A binder to this site on an SDR family oxidoreductase from Streptomycetaceae faces a mixed chemical problem. The surface is mostly loops, where exposed backbone and charged side chains lie among aromatic and aliphatic groups, so covering nonpolar surface risks burying polar atoms without a partner.

Target sequence: MSPGASVVLFGGLAKERPYPGSTVVTTFNAGITGLVKTLAVEMAPHRVHALHPGLIGDSPKWRDVPNPPHSAQTPIGRLVTMAEIADATDFLLRNTGINAHDLYIDGGLLAT

Starting nanobody sequence: QVQLQESGGGLVQAGGSLRLSCAASGSSISTYDMGWYRQAPGKEREQVAGINSRGRTGYADSVKGRFTISRDNDTVYLQMNSLKPEDTAVYYCAAFPANYDDDDYGEIYWGQGTQVTVSS

Computed backbone of the complex, before any changes:
Amino acid sequence: MSPGASVVLFGGLAKERPYPGSTVVTTFNAGITGLVKTLAVEMAPHRVHALHPGLIGDSPKWRDVPNPPHSAQTPIGRLVTMAEIADATDFLLRNTGINAHDLYIDGGLLAT
Amino acid sequence: QVQLQESGGGLVQAGGSLRLSCAASGSSISTYDMGWYRQAPGKEREQVAGINSRGRTGYADSVKGRFTISRDNDTVYLQMNSLKPEDTAVYYCAAFPANYDDDDYGEIYWGQGTQVTVSS
Repeated sequence: MSPGASVVLFGGLAKERPYPGSTVVTTFNAGITGLVKTLAVEMAPHRVHALHPGLIGDSPKWRDVPNPPHSAQTPIGRLVTMAEIADATDFLLRNTGINAHDLYIDGGLLAT
Repeated sequence: QVQLQESGGGLVQAGGSLRLSCAASGSSISTYDMGWYRQAPGKEREQVAGINSRGRTGYADSVKGRFTISRDNDTVYLQMNSLKPEDTAVYYCAAFPANYDDDDYGEIYWGQGTQVTVSS
């Protein structure tokens, strides 16, 4: 890895909001939190983070579905965007005071 | 795999009522968020009503107070009262995966649609 490089690992919400068939995804999402902590110690001074996006409204799957039920369940009233995910990723990579953090970008869904 | 089949459409005079049903087969939809959508000729598909797995509902402004969505096991209903000619459309049932992350296994399932025609 380049000197000063940091890593963002992508997880998800299944460890907090499981669903039928999510056994593997739930396990993987929960494992990311432990992995980030271990890697942050082992790869020091490189930083390691997790990003946990909710549903992405402008993704190919969702962009042609007007006002899906998931939007109403999200406190901000909509799904998150690819741009918002990219911005959060860039923040974690550039902000050198953050390390070993699980950042959720879900419009507040998990607070409900 | 989930398969959705709508029924209950037809021709009705303005002011009348219809009850649409959406039957699911293949896999249970009890944990899915469900919705009714409609598409009139020359218009884009629009949401009519939604109901989450815990029973919370939402409606388009154009149908609030006239339409009621409900669910019972693997069937979703749309009660349509005080129908207007502008409610004429093909009505589609949709099942949205329960997952709130962007994984490859969460498919959106659509029914084939049922025609509702409201005459003046």

All structures and binding effects here were computed rather than measured, and may be mistaken. Residues are numbered sequentially along each chain, without an antibody numbering scheme. The starting nanobody, which could not be placed reliably on the target, was the first running best.

## Mutant 1

D33->R, in CDR1, strengthened the modelled interaction and became the running best. A defined pose emerged, with R33 hydrogen-bonded to target H70. Arginine's reach and donor groups may have helped, although the start offered no dependable contacts for comparison.

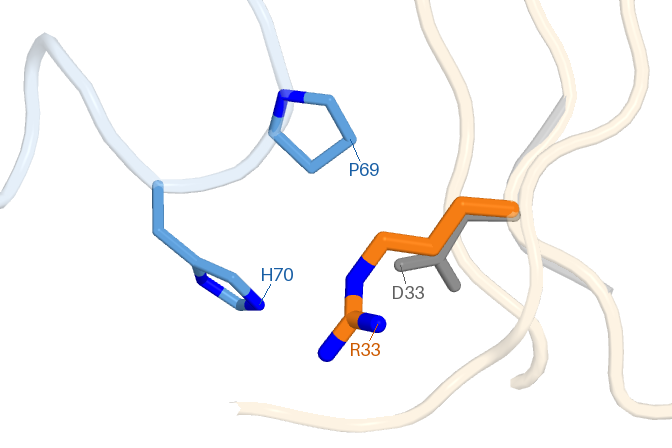
D33->R near target P69 and H70, with the old binder laid onto the new pose (old side chain gray, new orange, target residues blue). Throughout, dashed lines are the polar contacts of just the one model drawn; the text goes by what most predictions agree on, which may be fewer bonds.

## Mutant 2

Y100->R with D101->A, in CDR3, made the modelled interaction much weaker and was discarded. No reliable pose remained. Y100 had lain against target L13, R17, Y19, H70 and L109, while D101 had hydrogen-bonded to the L13 backbone. Placing a positive charge near R17 or losing that bond could each have been responsible.

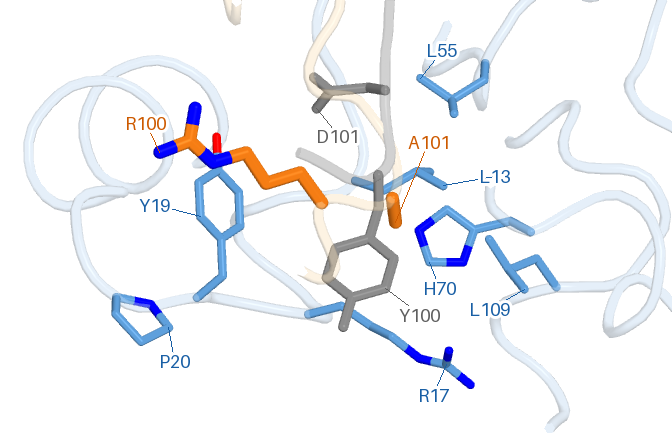
Y100->R and D101->A near target L13, R17 and Y19.

## Mutant 3

With D103->Y, the modelled interaction grew stronger, and the edit was kept. Aspartate had only grazed target Y19 and V25, whereas tyrosine rested against G11, V25, F28 and I32. A ring probably suited this nonpolar patch better than a carboxylate. Binder D104 also gained a hydrogen bond to target Y19.

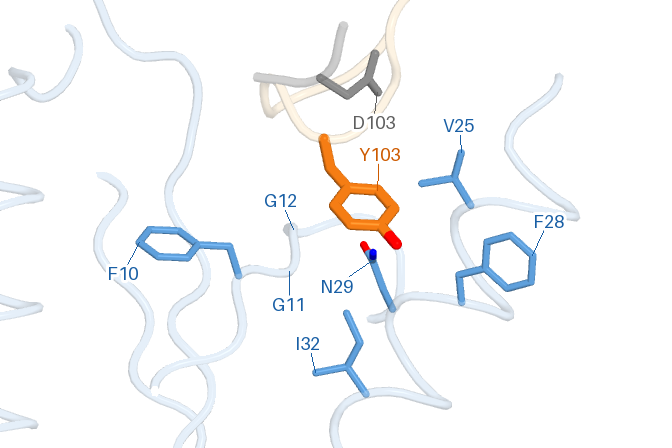
D103->Y near target G11, V25, F28 and I32.

## Mutant 4

D101->L and D102->E together weakened the modelled interaction greatly and were dropped. The pose became uncertain. Besides D101's bond to the target backbone, the pair put at risk D102's salt bridge with target K61 and hydrogen bonds to W62 and the I56 backbone. Both replacements were larger and may have fitted poorly, but their effects were not separated.

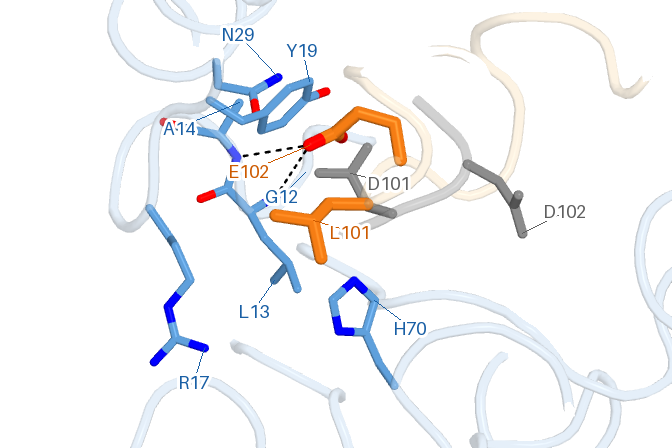
D101->L and D102->E near target G12, L13 and A14.

## Mutant 5

Y103->M left the modelled interaction about the same, so tyrosine stayed. Methionine kept contact with target G11 but not V25, F28 or I32. The contacts did not explain why this cost so little.

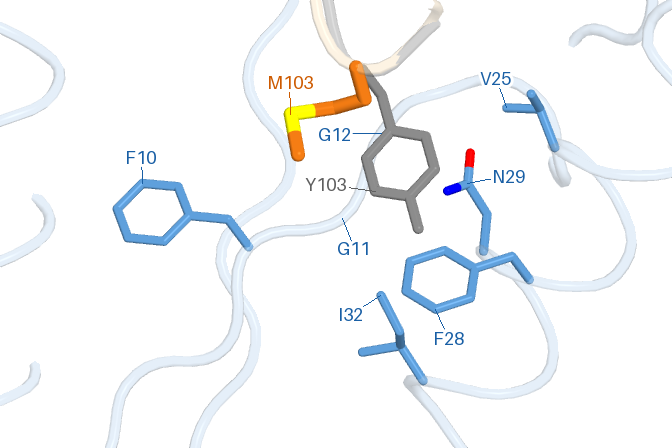
Y103->M near target G11, V25 and F28.

## Mutant 6

Y100->F, D101->N, Y103->L and I108->L gave a far weaker modelled interaction, and none was retained. The binder no longer had a credible placement. Though chemically modest, the edits together altered side chains facing target L13, F28 and W62, and no single cause could be assigned.

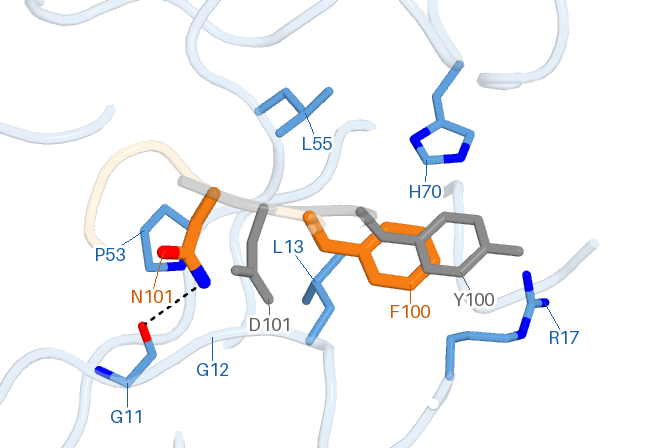
Y100->F and D101->N near target L13, R17 and H70.

## Mutant 7

G106->S with I108->N strengthened the modelled interaction, giving a new running best. Serine kept glycine's backbone hydrogen bond to target K61 and added another through its side chain. Asparagine still lay against K61 and W62, as isoleucine had, and also bonded to the K61 backbone. Small polar groups appeared to suit this edge, though the credit was shared.

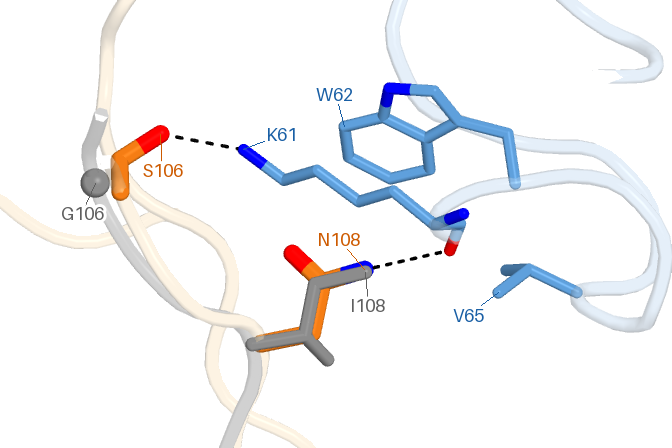
G106->S and I108->N near target K61 and W62.

## Mutant 8

The modelled interaction became stronger with R33->I, N52->S, Y100->L and S106->K, and all were carried forward. I33 kept target P69 but released H70, and position 52, in CDR2, made no steady contact before or after. L100 preserved tyrosine's contacts except with target Y19, while K106 held K61 only through its backbone. Binder Y103 and Y105 newly touched target G12 and K61, respectively. These mixed changes did not identify the source of the gain.

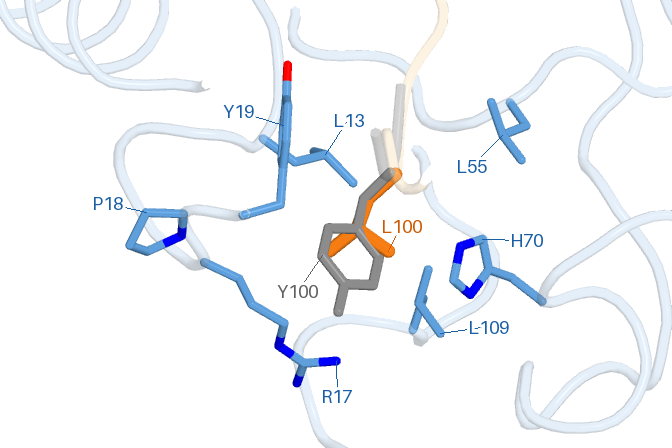
Y100->L near target L13, R17, H70 and L109.

## Mutant 9

N99->H with D102->F weakened the modelled interaction and was set aside. Histidine stayed beside target Y19 but exchanged asparagine's hydrogen bond there for one to K61. Phenylalanine gave up aspartate's polar links to K61, W62 and I56 and settled against target F10, P53 and I56. Binder L100 and D101 lost contacts too, suggesting that the loop had shifted.

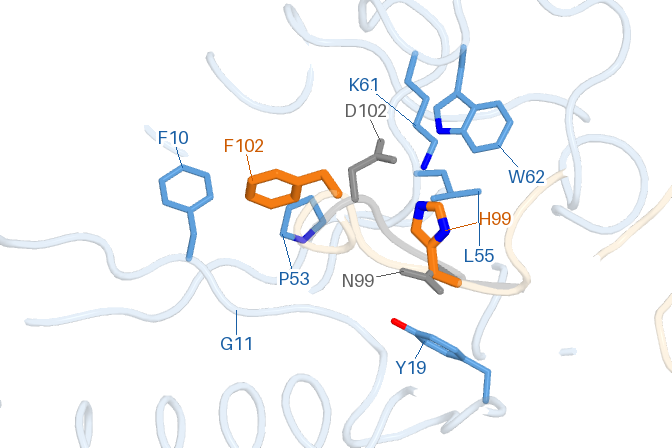
N99->H and D102->F near target F10, Y19, P53 and K61.

## Mutant 10

R56->S, F96->A, L100->Y and K106->G left the modelled interaction much weaker and were rejected. No dependable pose was found. The last two restored residues tolerated earlier, and binder R56 had only brushed target Q73. Removing the F96 ring from target W62, V65 and P69 was therefore a plausible cause, though not an isolated one.

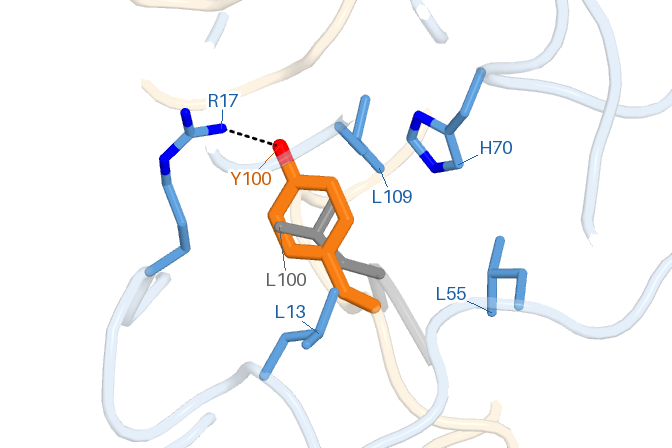
L100->Y near target L13, R17 and H70.

## Mutant 11

F96->W alone sharply weakened the modelled interaction, so phenylalanine remained. Tryptophan touched the same target residues, W62, V65 and P69, but binder I33 lost P69 and binder D102 lost its salt bridge with K61. The larger ring may have pushed neighbouring residues out of place.

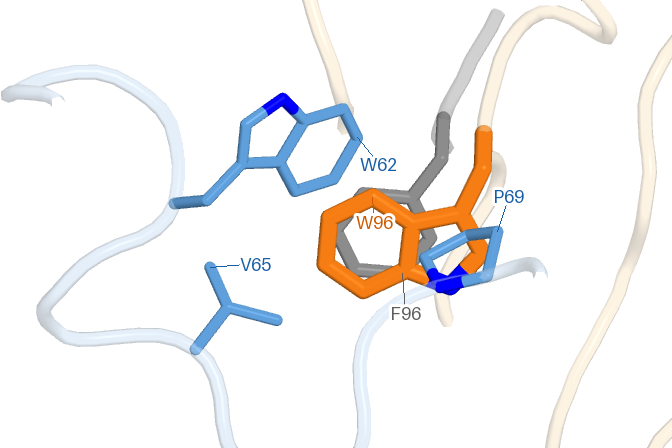
F96->W near target W62, V65 and P69.

## Mutant 12

Under P97->V and N99->P, the modelled interaction was far weaker, and the running best stood. The pose could no longer be trusted. P97 had scarcely reached target K61, whereas N99 had hydrogen-bonded to Y19. Removing one proline and introducing another may have distorted CDR3.

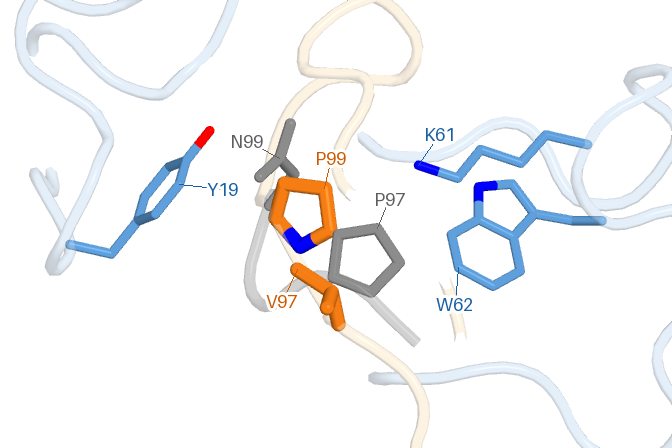
P97->V and N99->P near target Y19, K61 and W62.

## Mutant 13

N108->A made the modelled interaction much weaker and was not adopted. Alanine kept none of asparagine's contacts with target K61 and W62. Binder L100 also lost its backbone pairing with target L55, and new bonds elsewhere did not compensate. Position 108 seemed to need enough reach to brace the loop.

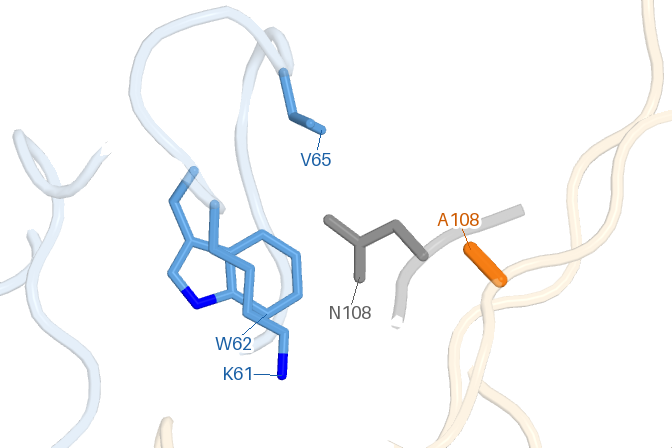
N108->A near target K61, W62 and V65.

## Mutant 14

D101->V with D102->F produced a stronger modelled interaction and became the running best. Valine gave up the bond to the target L13 backbone and nestled against G12, A14, Y19 and V25. F102 again replaced polar links with contacts to target F10, P53 and I56. Binder Y103 gained hydrogen bonds to target N29 and the G11 backbone, while L100 lost its backbone pairing with L55. Since mutant 9 shared F102, that edit's value apparently depended on its neighbours.

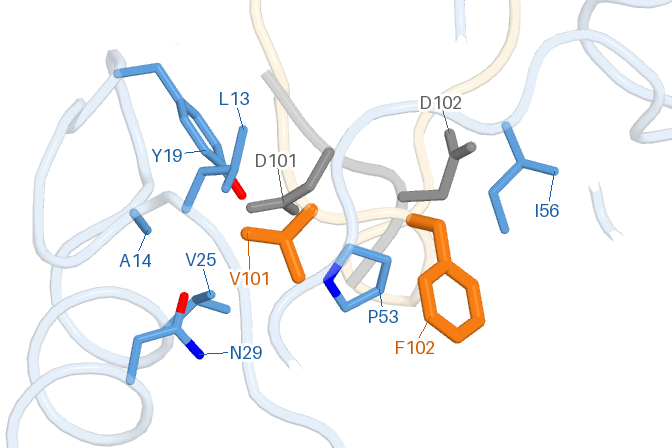
D101->V and D102->F near target A14, V25, P53 and I56.

## Mutant 15

I33->T with N99->Y greatly weakened the modelled interaction and was discarded. The binder lacked a convincing pose. I33 had touched target P69, and N99 target Y19. Reduced nonpolar surface at 33 or crowding at 99 could have contributed.

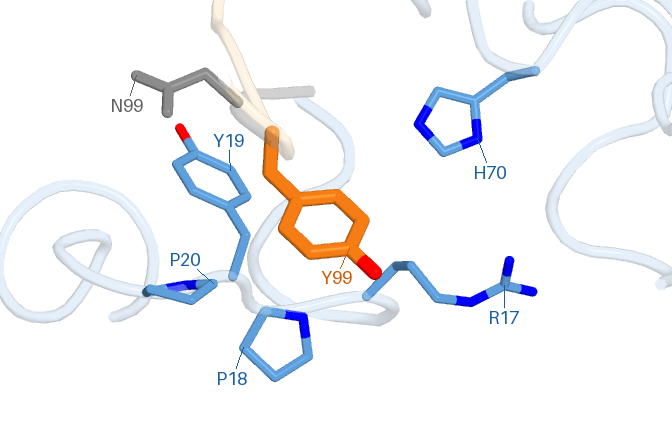
N99->Y near target R17, Y19 and P20, with the variant laid onto the earlier design's pose.

## Mutant 16

The modelled interaction was far weaker after Y103->F, and tyrosine was retained. Without the hydroxyl, the hydrogen bonds to target G11 and N29 vanished and the ring made no steady contact. Binder V101 also lost target G12 and A14. Methionine had been tolerated before the running best had these bonds, so the hydroxyl probably mattered specifically in this later loop arrangement.

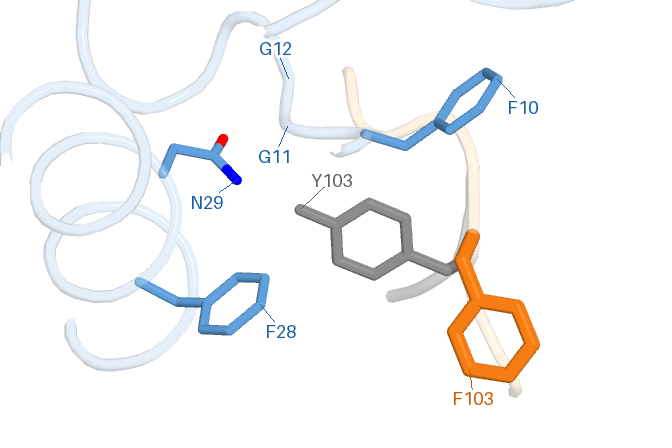
Y103->F near target G11, F28 and N29.

## Mutant 17

N99->L with Y105->F gave a much weaker modelled interaction and was dropped. Leucine kept target Y19 and reached K61, but F105 lost tyrosine's contact with K61. Binder L100 also slipped from target L55 and H70. Either polar group may have helped position the loop.

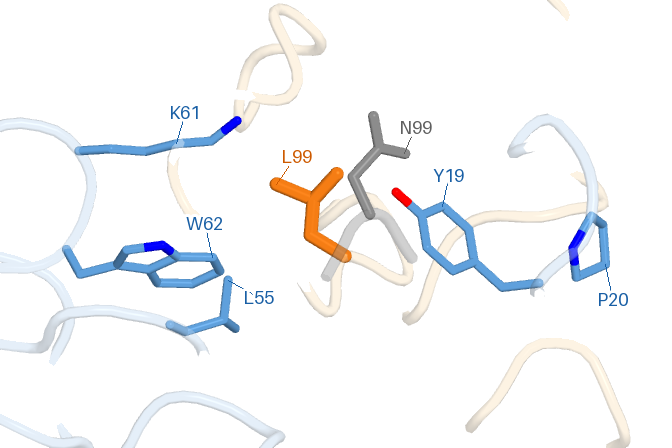
N99->L near target Y19 and K61.

## Mutant 18

V101->D weakened the modelled interaction, so valine stayed. Aspartate hydrogen-bonded to target Y19 and the L13 and A14 backbone, but lost valine's nonpolar contact with A14 and Y19, and binder Y103 lost its bond to target G11. The new bonds may not have repaid the cost of burying a charge. This reversion isolated valine's benefit alongside F102.

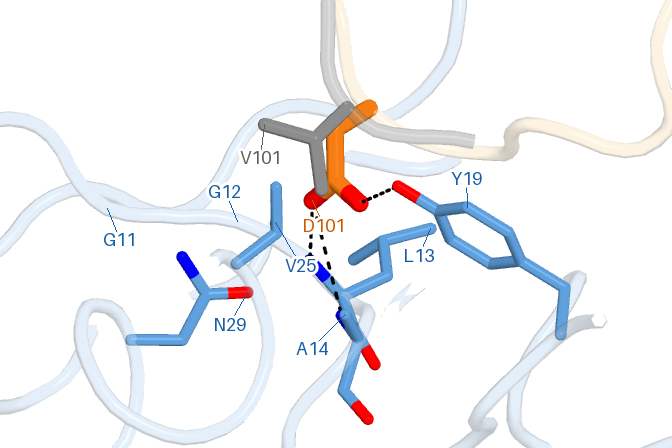
V101->D near target L13, A14, Y19 and V25.

## The overall best and what the predictions favor

Mutant 14 was the overall best, with a confidently modelled interface and a far stronger predicted interaction than the start.

Final sequence: QVQLQESGGGLVQAGGSLRLSCAASGSSISTYIMGWYRQAPGKEREQVAGISSRGRTGYADSVKGRFTISRDNDTVYLQMNSLKPEDTAVYYCAAFPANLVFYDYKENYWGQGTQVTVSS

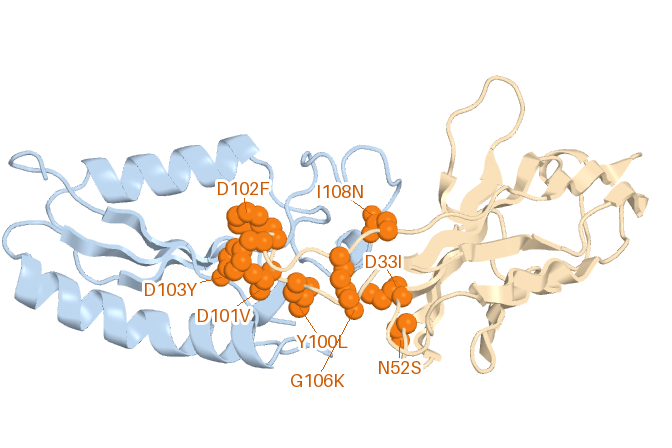
The final complex, with the target pale blue, the binder pale orange and side chains differing from the start as orange spheres.

The predictions favored a CDR3 with a closely fitted nonpolar core. Binder F96 met target W62, V65 and P69, L100 lay among R17, Y19, L55 and H70, a compact V101 faced A14 and V25, and F102 covered F10, P53 and I56. Polar anchors flanked these residues: the Y103 hydroxyl bonded to target G11 and N29, D104 to Y19, and N108 and the K106 backbone to K61. Binder I33 and the unedited framework residues Y37, Q47 and W110 supported the target loop from V65 to P69.

Single edits argued against tryptophan at binder position 96 and alanine at 108 and, in the final loop, against aspartate at 101 or removing the hydroxyl at 103. The predictions also favored keeping N99, although every replacement there came with another edit.